The target is pyrroloquinoline quinone biosynthesis protein PqqD: MKSKVNFDAAYIPSEDLVCREIEGELIIVPLVAGMGDIEDELFTLNETGRAVWAKLDGKKSLKAVTEELSAEYEAPPDEIKRDVIGLAEELLKRKMIVEASKK

The starting antibody Fv, numbered sequentially along each chain: VH: QVQLVESGGGVVRPGRSLRLSCAASGFTFSDYEMNWVRQAPGKGLEWVAYINYDGSEKYYRDSVKGRFTISRDDSKNTLYLQMNSLRTEDTAVYYCARDGYYERGGLYRFGPGFVWGLGTTVTVSS VL: DIVMTQSPLSLSVTPGEPASISCRSSQSVLFSNIINLLDWYLQKPGHSPQLLIYLASRRASGVPDRFSGSGSGTEYTLKISRVEAEDVGVYYCMQSRKFPYTFGQGTKLEIK

Folding the sequences together gives this model.
Amino acid sequence: MKSKVNFDAAYIPSEDLVCREIEGELIIVPLVAGMGDIEDELFTLNETGRAVWAKLDGKKSLKAVTEELSAEYEAPPDEIKRDVIGLAEELLKRKMIVEASKK
Amino acid sequence: QVQLVESGGGVVRPGRSLRLSCAASGFTFSDYEMNWVRQAPGKGLEWVAYINYDGSEKYYRDSVKGRFTISRDDSKNTLYLQMNSLRTEDTAVYYCARDGYYERGGLYRFGPGFVWGLGTTVTVSS
Amino acid sequence: DIVMTQSPLSLSVTPGEPASISCRSSQSVLFSNIINLLDWYLQKPGHSPQLLIYLASRRASGVPDRFSGSGSGTEYTLKISRVEAEDVGVYYCMQSRKFPYTFGQGTKLEIK
């Protein structure tokens, strides 16, 4: 699968994951073989990654996510955009998010 | 199938140089951090060096720092270890190993541990 | 450097009997309070090391369920519920929490 994301599209976490917050850390465990590049993987996110993940609701586009985070962090929109796209591309490559479909 | 095949080992005198190569196949080499690990005859395993996926970070055990250089050529799917100023205590089988851990874009992945190559023997003696 | 100390360094086991190997680290190898960056490898005679257990307790693909790992922080255990002839070799724990990556001294397992 290609890792290129659509900035104007909305994304949602795959249904093939279990996510748990343990002691302030988000732990993501694939439920099906072949998710990501290698089977039997375990994932977590840093603080910025958790903030992005929390906004992936299948309704807000990556553009809207970027705008919300820019306001919340009082950070340059271009820097926030780069971080959002970078993470979303990694997640898509590993099938951890899917494009919410049609509008 | 993942495969790692080392080459370039041999017998050399102290003070000389060797370059080890590790040919990778069966996976996307440019996605993975890589390591060298060595094992002296009759001894345990000893980590030597690490290089991250794009070559921007390299780490070495103290005893080889300044003498050994880890590098990679993703167009050839090949990991290298340049070993200069070799010493008798560098005598070992050298293994290439694919790392299971990485971090990119705020995503941490913890995969299965090392995948090991076949090893190549380096003997440093007078 | 994080020192990894294995015990025992040698085991002689009757086939069918259990075996247990411990690994202690001089510093915690726990990442983010949850993830133990501790692997177990087996090196069979004349072969490269092979992964048995990763993240302290997860079995690698193809590893029999008689192998199990446990522990957290600074103390870890590998158990073999019933030793078989194919289990002979040297067992190593490895931490990947901090550079330099470090191995235990190895535990040689032999059949009586």

Every structure and every effect on binding described here comes from computation, and none from experiment.

## Candidate 1

Heavy-chain Gly111 grazes target Glu41, while light-chain Ile34 rests against target Ile22, Glu25 and Ile27. What happens when Gly111Phe and Ile34Phe put a ring at each position?

Prediction: A large loss, with no reliable placement of the antibody on the target. One or both sites may lack room for a ring, or the heavy-chain loop may need glycine's flexibility.

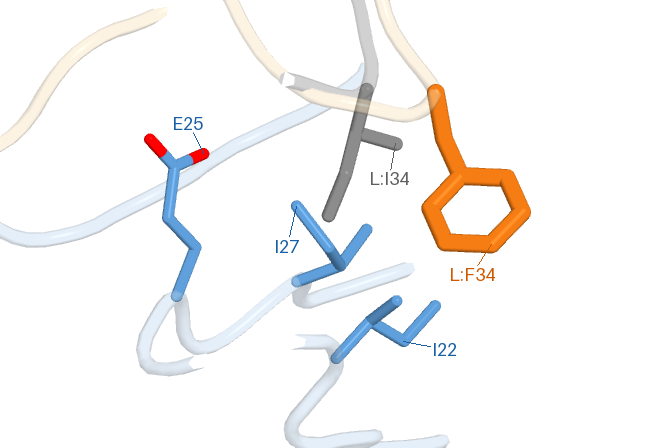
Light-chain Ile34Phe beside target Ile22, Glu25 and Ile27, with the old side chain gray, the new one orange and target residues blue. Throughout, dashed lines are the polar contacts of just the one model drawn; the text counts only contacts that most of the models share.

## Candidate 2

Heavy-chain Asp31 forms a salt bridge with target Lys93, and heavy-chain Tyr102 lies against target Arg94 and hydrogen-bonds to it. How do Asp31Glu and Tyr102Phe compare with the starting design?

Prediction: A gain, and this candidate becomes the reference. Glu31 pairs with both target Lys93 and Arg94, although it also nears the like-charged target Asp37. Phe102 gives up the hydrogen bond but stays against Arg94. Glutamate's extra reach plausibly lets it serve both basic residues, but neither mutation is tested alone.

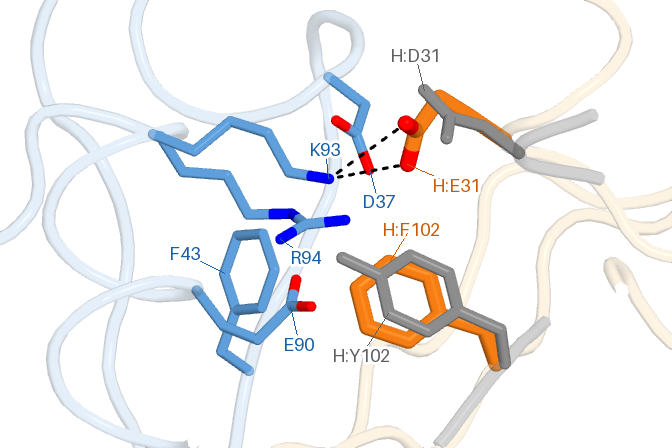
Heavy-chain Asp31Glu and Tyr102Phe among target Asp37, Phe43, Glu90, Lys93 and Arg94.

## Candidate 3

Heavy-chain Tyr108 shares a backbone hydrogen bond with target Thr44 and lies along target Thr44, Leu45 and Asn46. Light-chain Leu55 just reaches target Leu42. What should we expect from Tyr108Trp with Leu55Asp?

Prediction: Modelled affinity is much lower. Trp108 keeps the tyrosine's contacts, but Asp55 finds no lasting partner. Light-chain Arg58 now engages target Asp40 and Leu42, while heavy-chain Leu107 loses target Met96 and light-chain Ile34 loses target Ile22. A charge near the nonpolar Leu42, or the larger ring, may shift the fit.

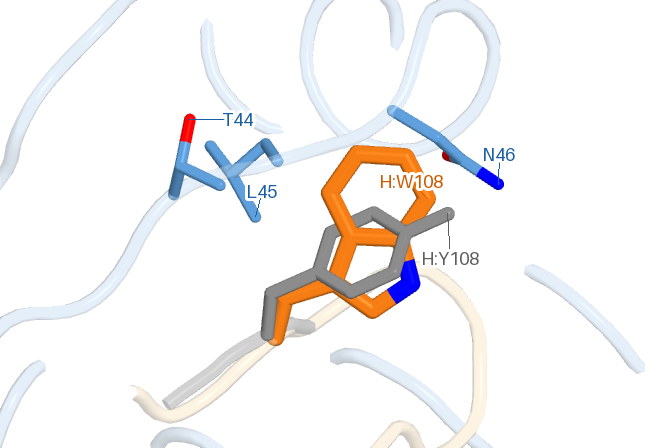
Heavy-chain Tyr108Trp alongside target Thr44, Leu45 and Asn46.

## Candidate 4

Heavy-chain Glu31 bridges target Lys93 and Arg94, and light-chain Asn33 brushes target Glu23. Where do Glu31Asn and Asn33Lys leave us, removing one charge and adding another?

Prediction: Essentially no change, so the reference stands. Asn31 makes only a hydrogen bond to target Lys93, while new salt bridges join Lys33 to target Glu23 and heavy-chain Arg104 to target Glu90. The charge pairs gained may offset those lost.

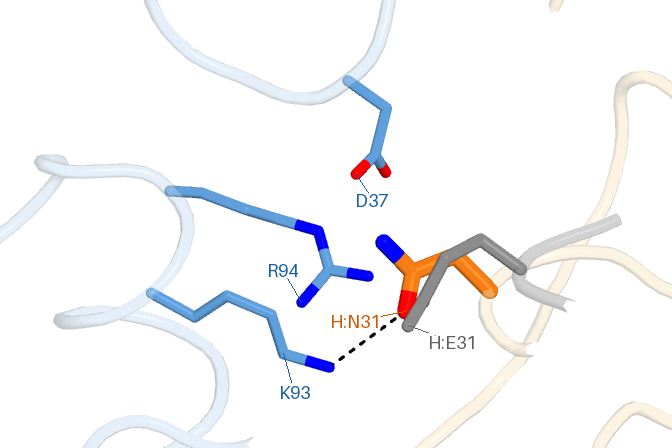
Heavy-chain Glu31Asn near target Asp37, Lys93 and Arg94.

## Candidate 5

In heavy-chain CDR3, Gly106 and Phe110 make backbone hydrogen bonds to target Asn46 and Leu42, respectively, and Phe110 also leans on target Thr44. How does the loop respond to Gly106Ala and Phe110Asn?

Prediction: The computed loss is large, and the complex is too uncertain for its contacts to be read. Replacing a broad nonpolar ring with a small polar amide may remove support for the backbone pairing, though the alanine's part cannot be separated.

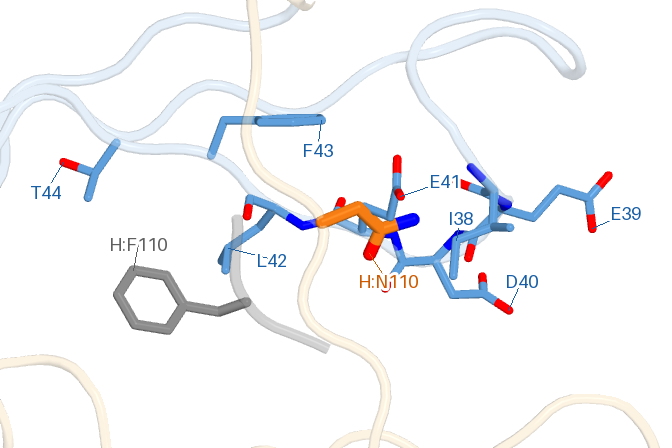
Heavy-chain Phe110Asn, laid onto the reference's pose, beside the target stretch from Ile38 to Thr44.

## Candidate 6

Heavy-chain Phe102 sits against target Arg94, and heavy-chain Gly106 holds target Asn46 through its backbone. What follows if Phe102Val shrinks one residue and Gly106Gln enlarges the other?

Prediction: Expected affinity stays about level, and neither mutation is kept. Gln106 retains the backbone bond, nestles against target Asn46, Thr48, Gly49 and Leu87, and hydrogen-bonds to target Asp83. Val102 has no consistent contact, and heavy-chain Tyr32 and Leu107 lose target Ile38 and Met96, respectively. Position 106 seems to have room for a side chain, whose contacts may balance these losses.

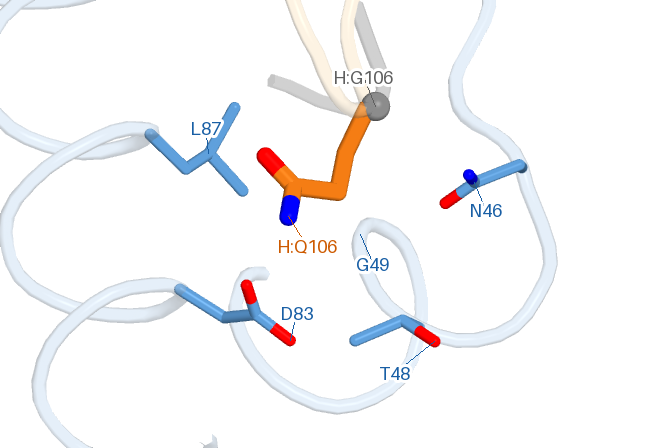
Heavy-chain Gly106Gln among target Asn46, Thr48, Gly49, Asp83 and Leu87.

## Candidate 7

Take heavy-chain Phe102 again, on target Arg94, together with heavy-chain Gly105, which skims target Leu87. What do Phe102Pro and Gly105Gln do?

Prediction: They bring a large loss. Pro102 makes no stable contact, although Gln105 meets target Gly86 and Glu90, and heavy-chain Arg109 settles against target Arg94. Valine gives up the same contact at position 102 without a net loss, so the contacts alone do not explain this. Proline's rigidity or the removal of glycine may strain the loop.

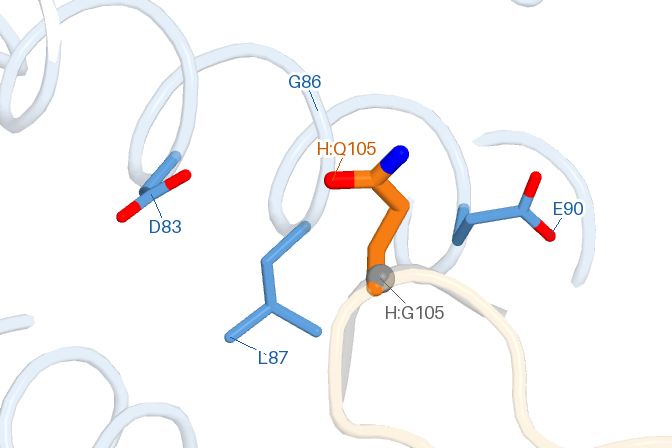
Heavy-chain Gly105Gln near target Asp83, Gly86, Leu87 and Glu90.

## Candidate 8

Heavy-chain Phe110 pairs with the backbone of target Leu42 and covers target Thr44, while light-chain Leu55 lightly touches Leu42. How does methionine serve at both, in Phe110Met and Leu55Met?

Prediction: Computed affinity is lower. Met110 preserves the phenylalanine's contacts and Met55 sits more fully against target Leu42, so the contacts offer no clear cause. Flexible methionine may cost more to hold in place than a ring or a branched side chain.

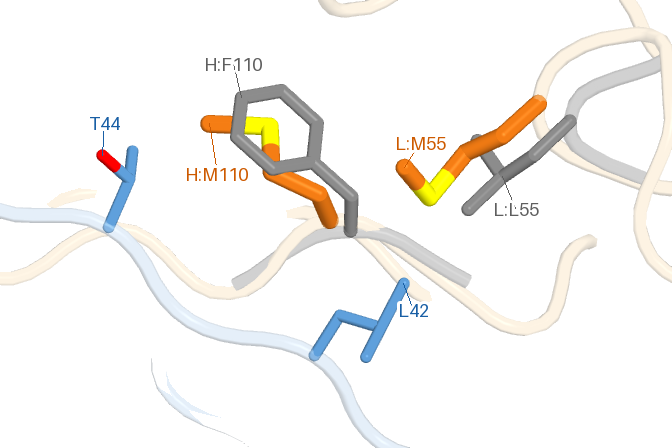
Heavy-chain Phe110Met and light-chain Leu55Met with target Leu42 and Thr44.

## Candidate 9

Heavy-chain Leu107 sits among target Phe43, Leu45, Leu91 and Met96, and heavy-chain Pro112 rests on target Ile38. What is the effect of Leu107His with Pro112Arg?

Prediction: A steep loss, with no dependable bound arrangement. Both mutations bring polar or charged groups to hydrophobic surfaces, which probably cannot repay the cost of stripping away their water. Either or both could be responsible.

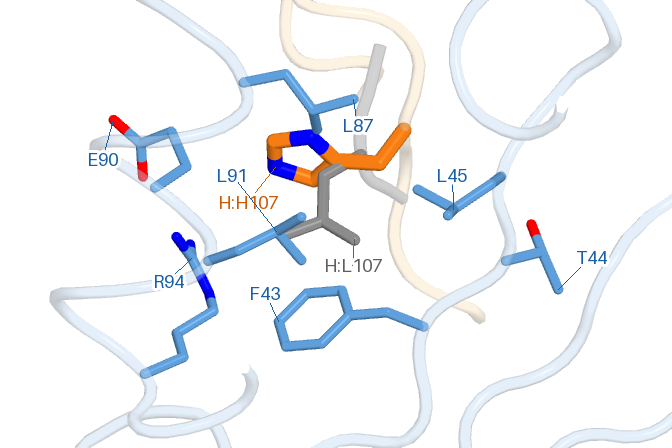
Heavy-chain Leu107His amid target residues including Phe43, Leu45, Leu87 and Leu91.

## Candidate 10

Heavy-chain Gly106 has its backbone bond to target Asn46, and light-chain Asn33 only grazes target Glu23. How does Gly106Ser fare alongside Asn33Lys?

Prediction: Modelled affinity is higher, and both mutations join the reference. Ser106 keeps the backbone bond, adds a hydrogen bond to target Asn46 and contacts target Leu87. Lys33 merely brushes target Glu23 and Glu25, without the salt bridge seen in candidate 4. The gain comes even though heavy-chain Tyr32, Leu107 and Tyr108 lose target Ile38, Met96 and Leu45, respectively. Serine's compact hydroxyl may suit this site, and lysine may add attraction to the acidic patch, but their shares are unknown.

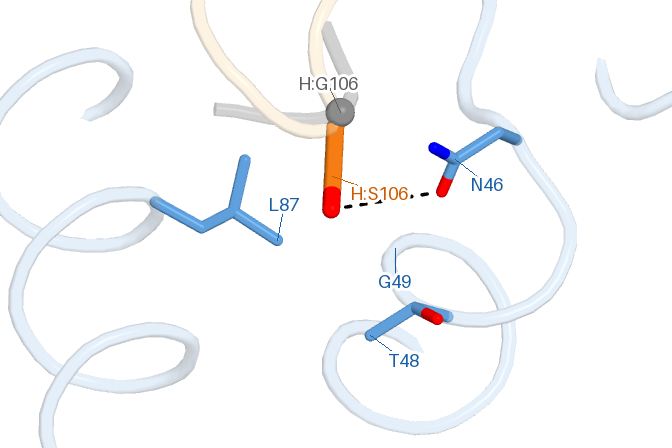
Heavy-chain Gly106Ser beside target Asn46, Thr48, Gly49 and Leu87.

## Candidate 11

Heavy-chain Tyr32 lies against target Asp37. Heavy-chain Tyr108 contacts target Thr44 and Asn46 and retains its backbone bond to Thr44. What comes of Tyr32Asp and Tyr108Asp?

Prediction: A large loss, and the antibody cannot be positioned with confidence. Both sites lose aromatic surface, and Asp32 would bring a negative charge toward target Asp37. Poorer packing and repulsion are both plausible causes.

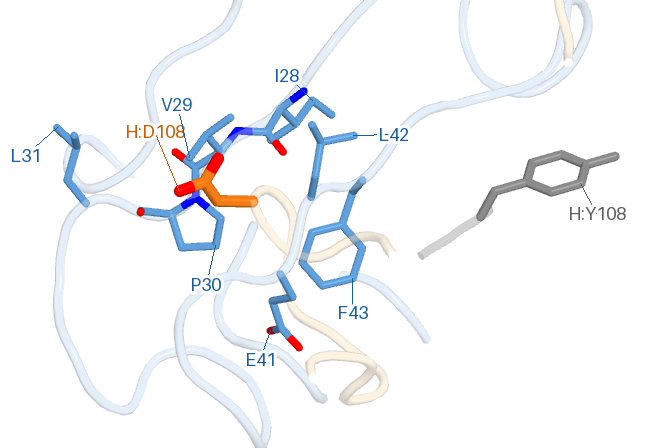
Heavy-chain Tyr108Asp, laid onto the reference's pose, with target Ile28 to Leu31 and Glu41 to Phe43.

## Candidate 12

Heavy-chain Thr28 has no regular target partner. Light-chain Tyr54, in the framework, rests on target Asp40 and hydrogen-bonds to its backbone. What do you expect of Thr28His and Tyr54His?

Prediction: No appreciable change, and the reference is retained. His54 stays against target Asp40 without the hydrogen bond, His28 just reaches target Asp37, and heavy-chain Phe110 gains packing with target Leu42. The tyrosine's hydrogen bond appears either dispensable or compensated.

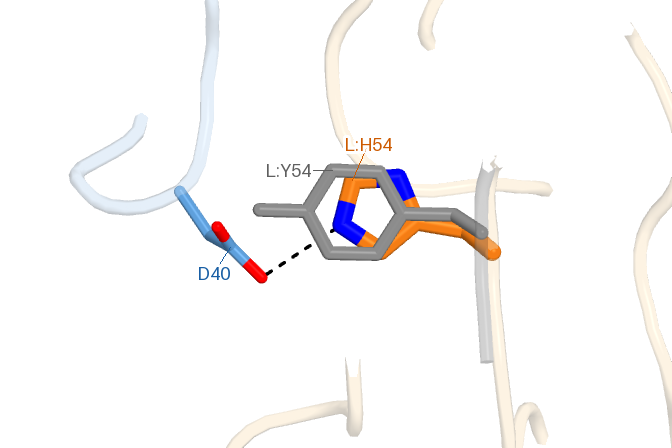
Light-chain Tyr54His next to target Asp40.

## Candidate 13

Heavy-chain Tyr108 spans target Thr44 and Asn46, while light-chain Lys33 sits at the edge of target Glu23 and Glu25. What happens with Tyr108Leu and the charge reversal Lys33Glu?

Prediction: Expected affinity is lower. Leu108 keeps the backbone bond and packing at target Thr44 but no longer reaches Asn46, and Glu33 comes against target Glu23. The shorter side chain, the acid placed among acids, or both may account for the loss.

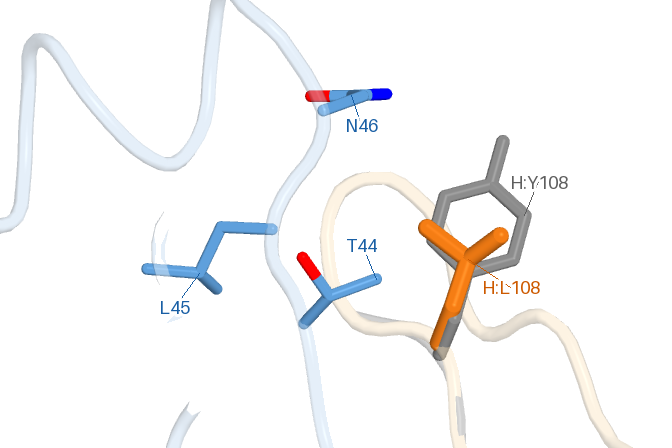
Heavy-chain Tyr108Leu alongside target Thr44, Leu45 and Asn46.

## Candidate 14

Heavy-chain Tyr32 touches target Asp37, and heavy-chain Phe110 lies on target Thr44 while bonding to the backbone of target Leu42. How do Tyr32Arg and Phe110Pro compare with the reference?

Prediction: The loss is large, and no trustworthy complex emerges. Arginine could in principle pair with target Asp37, but proline lacks a backbone NH and restricts the chain's shape. Disrupted pairing with Leu42 is a likely explanation, though the proline is not tested alone.

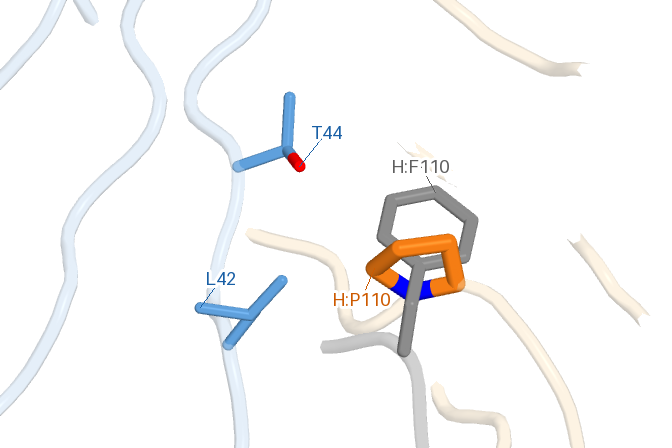
Heavy-chain Phe110Pro beside target Leu42 and Thr44.

## What the predictions favor

The best design overall is candidate 10, which carries heavy-chain Asp31Glu, Tyr102Phe and Gly106Ser with light-chain Asn33Lys, and has higher predicted affinity than the start.

Its sequence is: VH: QVQLVESGGGVVRPGRSLRLSCAASGFTFSEYEMNWVRQAPGKGLEWVAYINYDGSEKYYRDSVKGRFTISRDDSKNTLYLQMNSLRTEDTAVYYCARDGYFERGSLYRFGPGFVWGLGTTVTVSS VL: DIVMTQSPLSLSVTPGEPASISCRSSQSVLFSKIINLLDWYLQKPGHSPQLLIYLASRRASGVPDRFSGSGSGTEYTLKISRVEAEDVGVYYCMQSRKFPYTFGQGTKLEIK

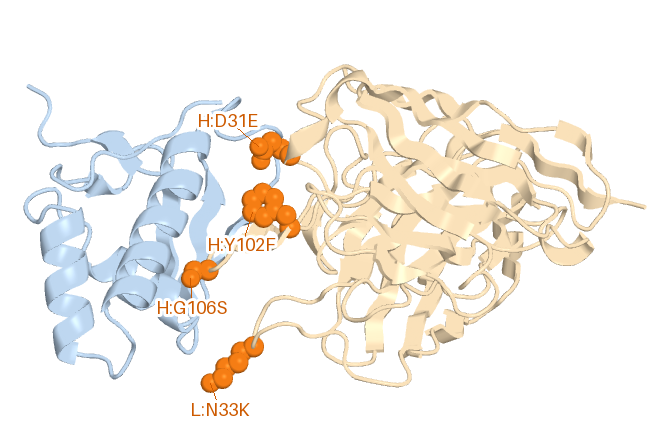
The whole final complex, with the target pale blue, the binder pale orange and side chains that differ from the start as orange spheres.

The predictions favor a heavy-chain CDR3 that runs along the target's strand, with positions 106, 108 and 110 bonding backbone to backbone with target Asn46, Thr44 and Leu42. The preferred side chains there are a small polar serine, tyrosine and phenylalanine, respectively. Between them, heavy-chain Leu107 fills the hydrophobic patch of target Phe43, Leu45 and Leu91, and heavy-chain Arg109 pairs with target Glu41.

Around this core, the favored design offers heavy-chain Glu31 to target Lys93 and Arg94, heavy-chain Phe102 to Arg94, and light-chain Lys33 to the acidic patch at target Glu23 and Glu25. Aliphatic light-chain Ile34 covers target Ile22 and Ile27, and light-chain Leu55 covers target Leu42.

Because the mutations come in pairs, advice on any one position remains an inference. With that caution, the predictions argue against polar or charged groups on the hydrophobic patches, new prolines in heavy-chain CDR3, bulky replacements for heavy-chain Gly105 or Gly111, and exchanging heavy-chain Tyr108 or Phe110, even for residues that make the same contacts.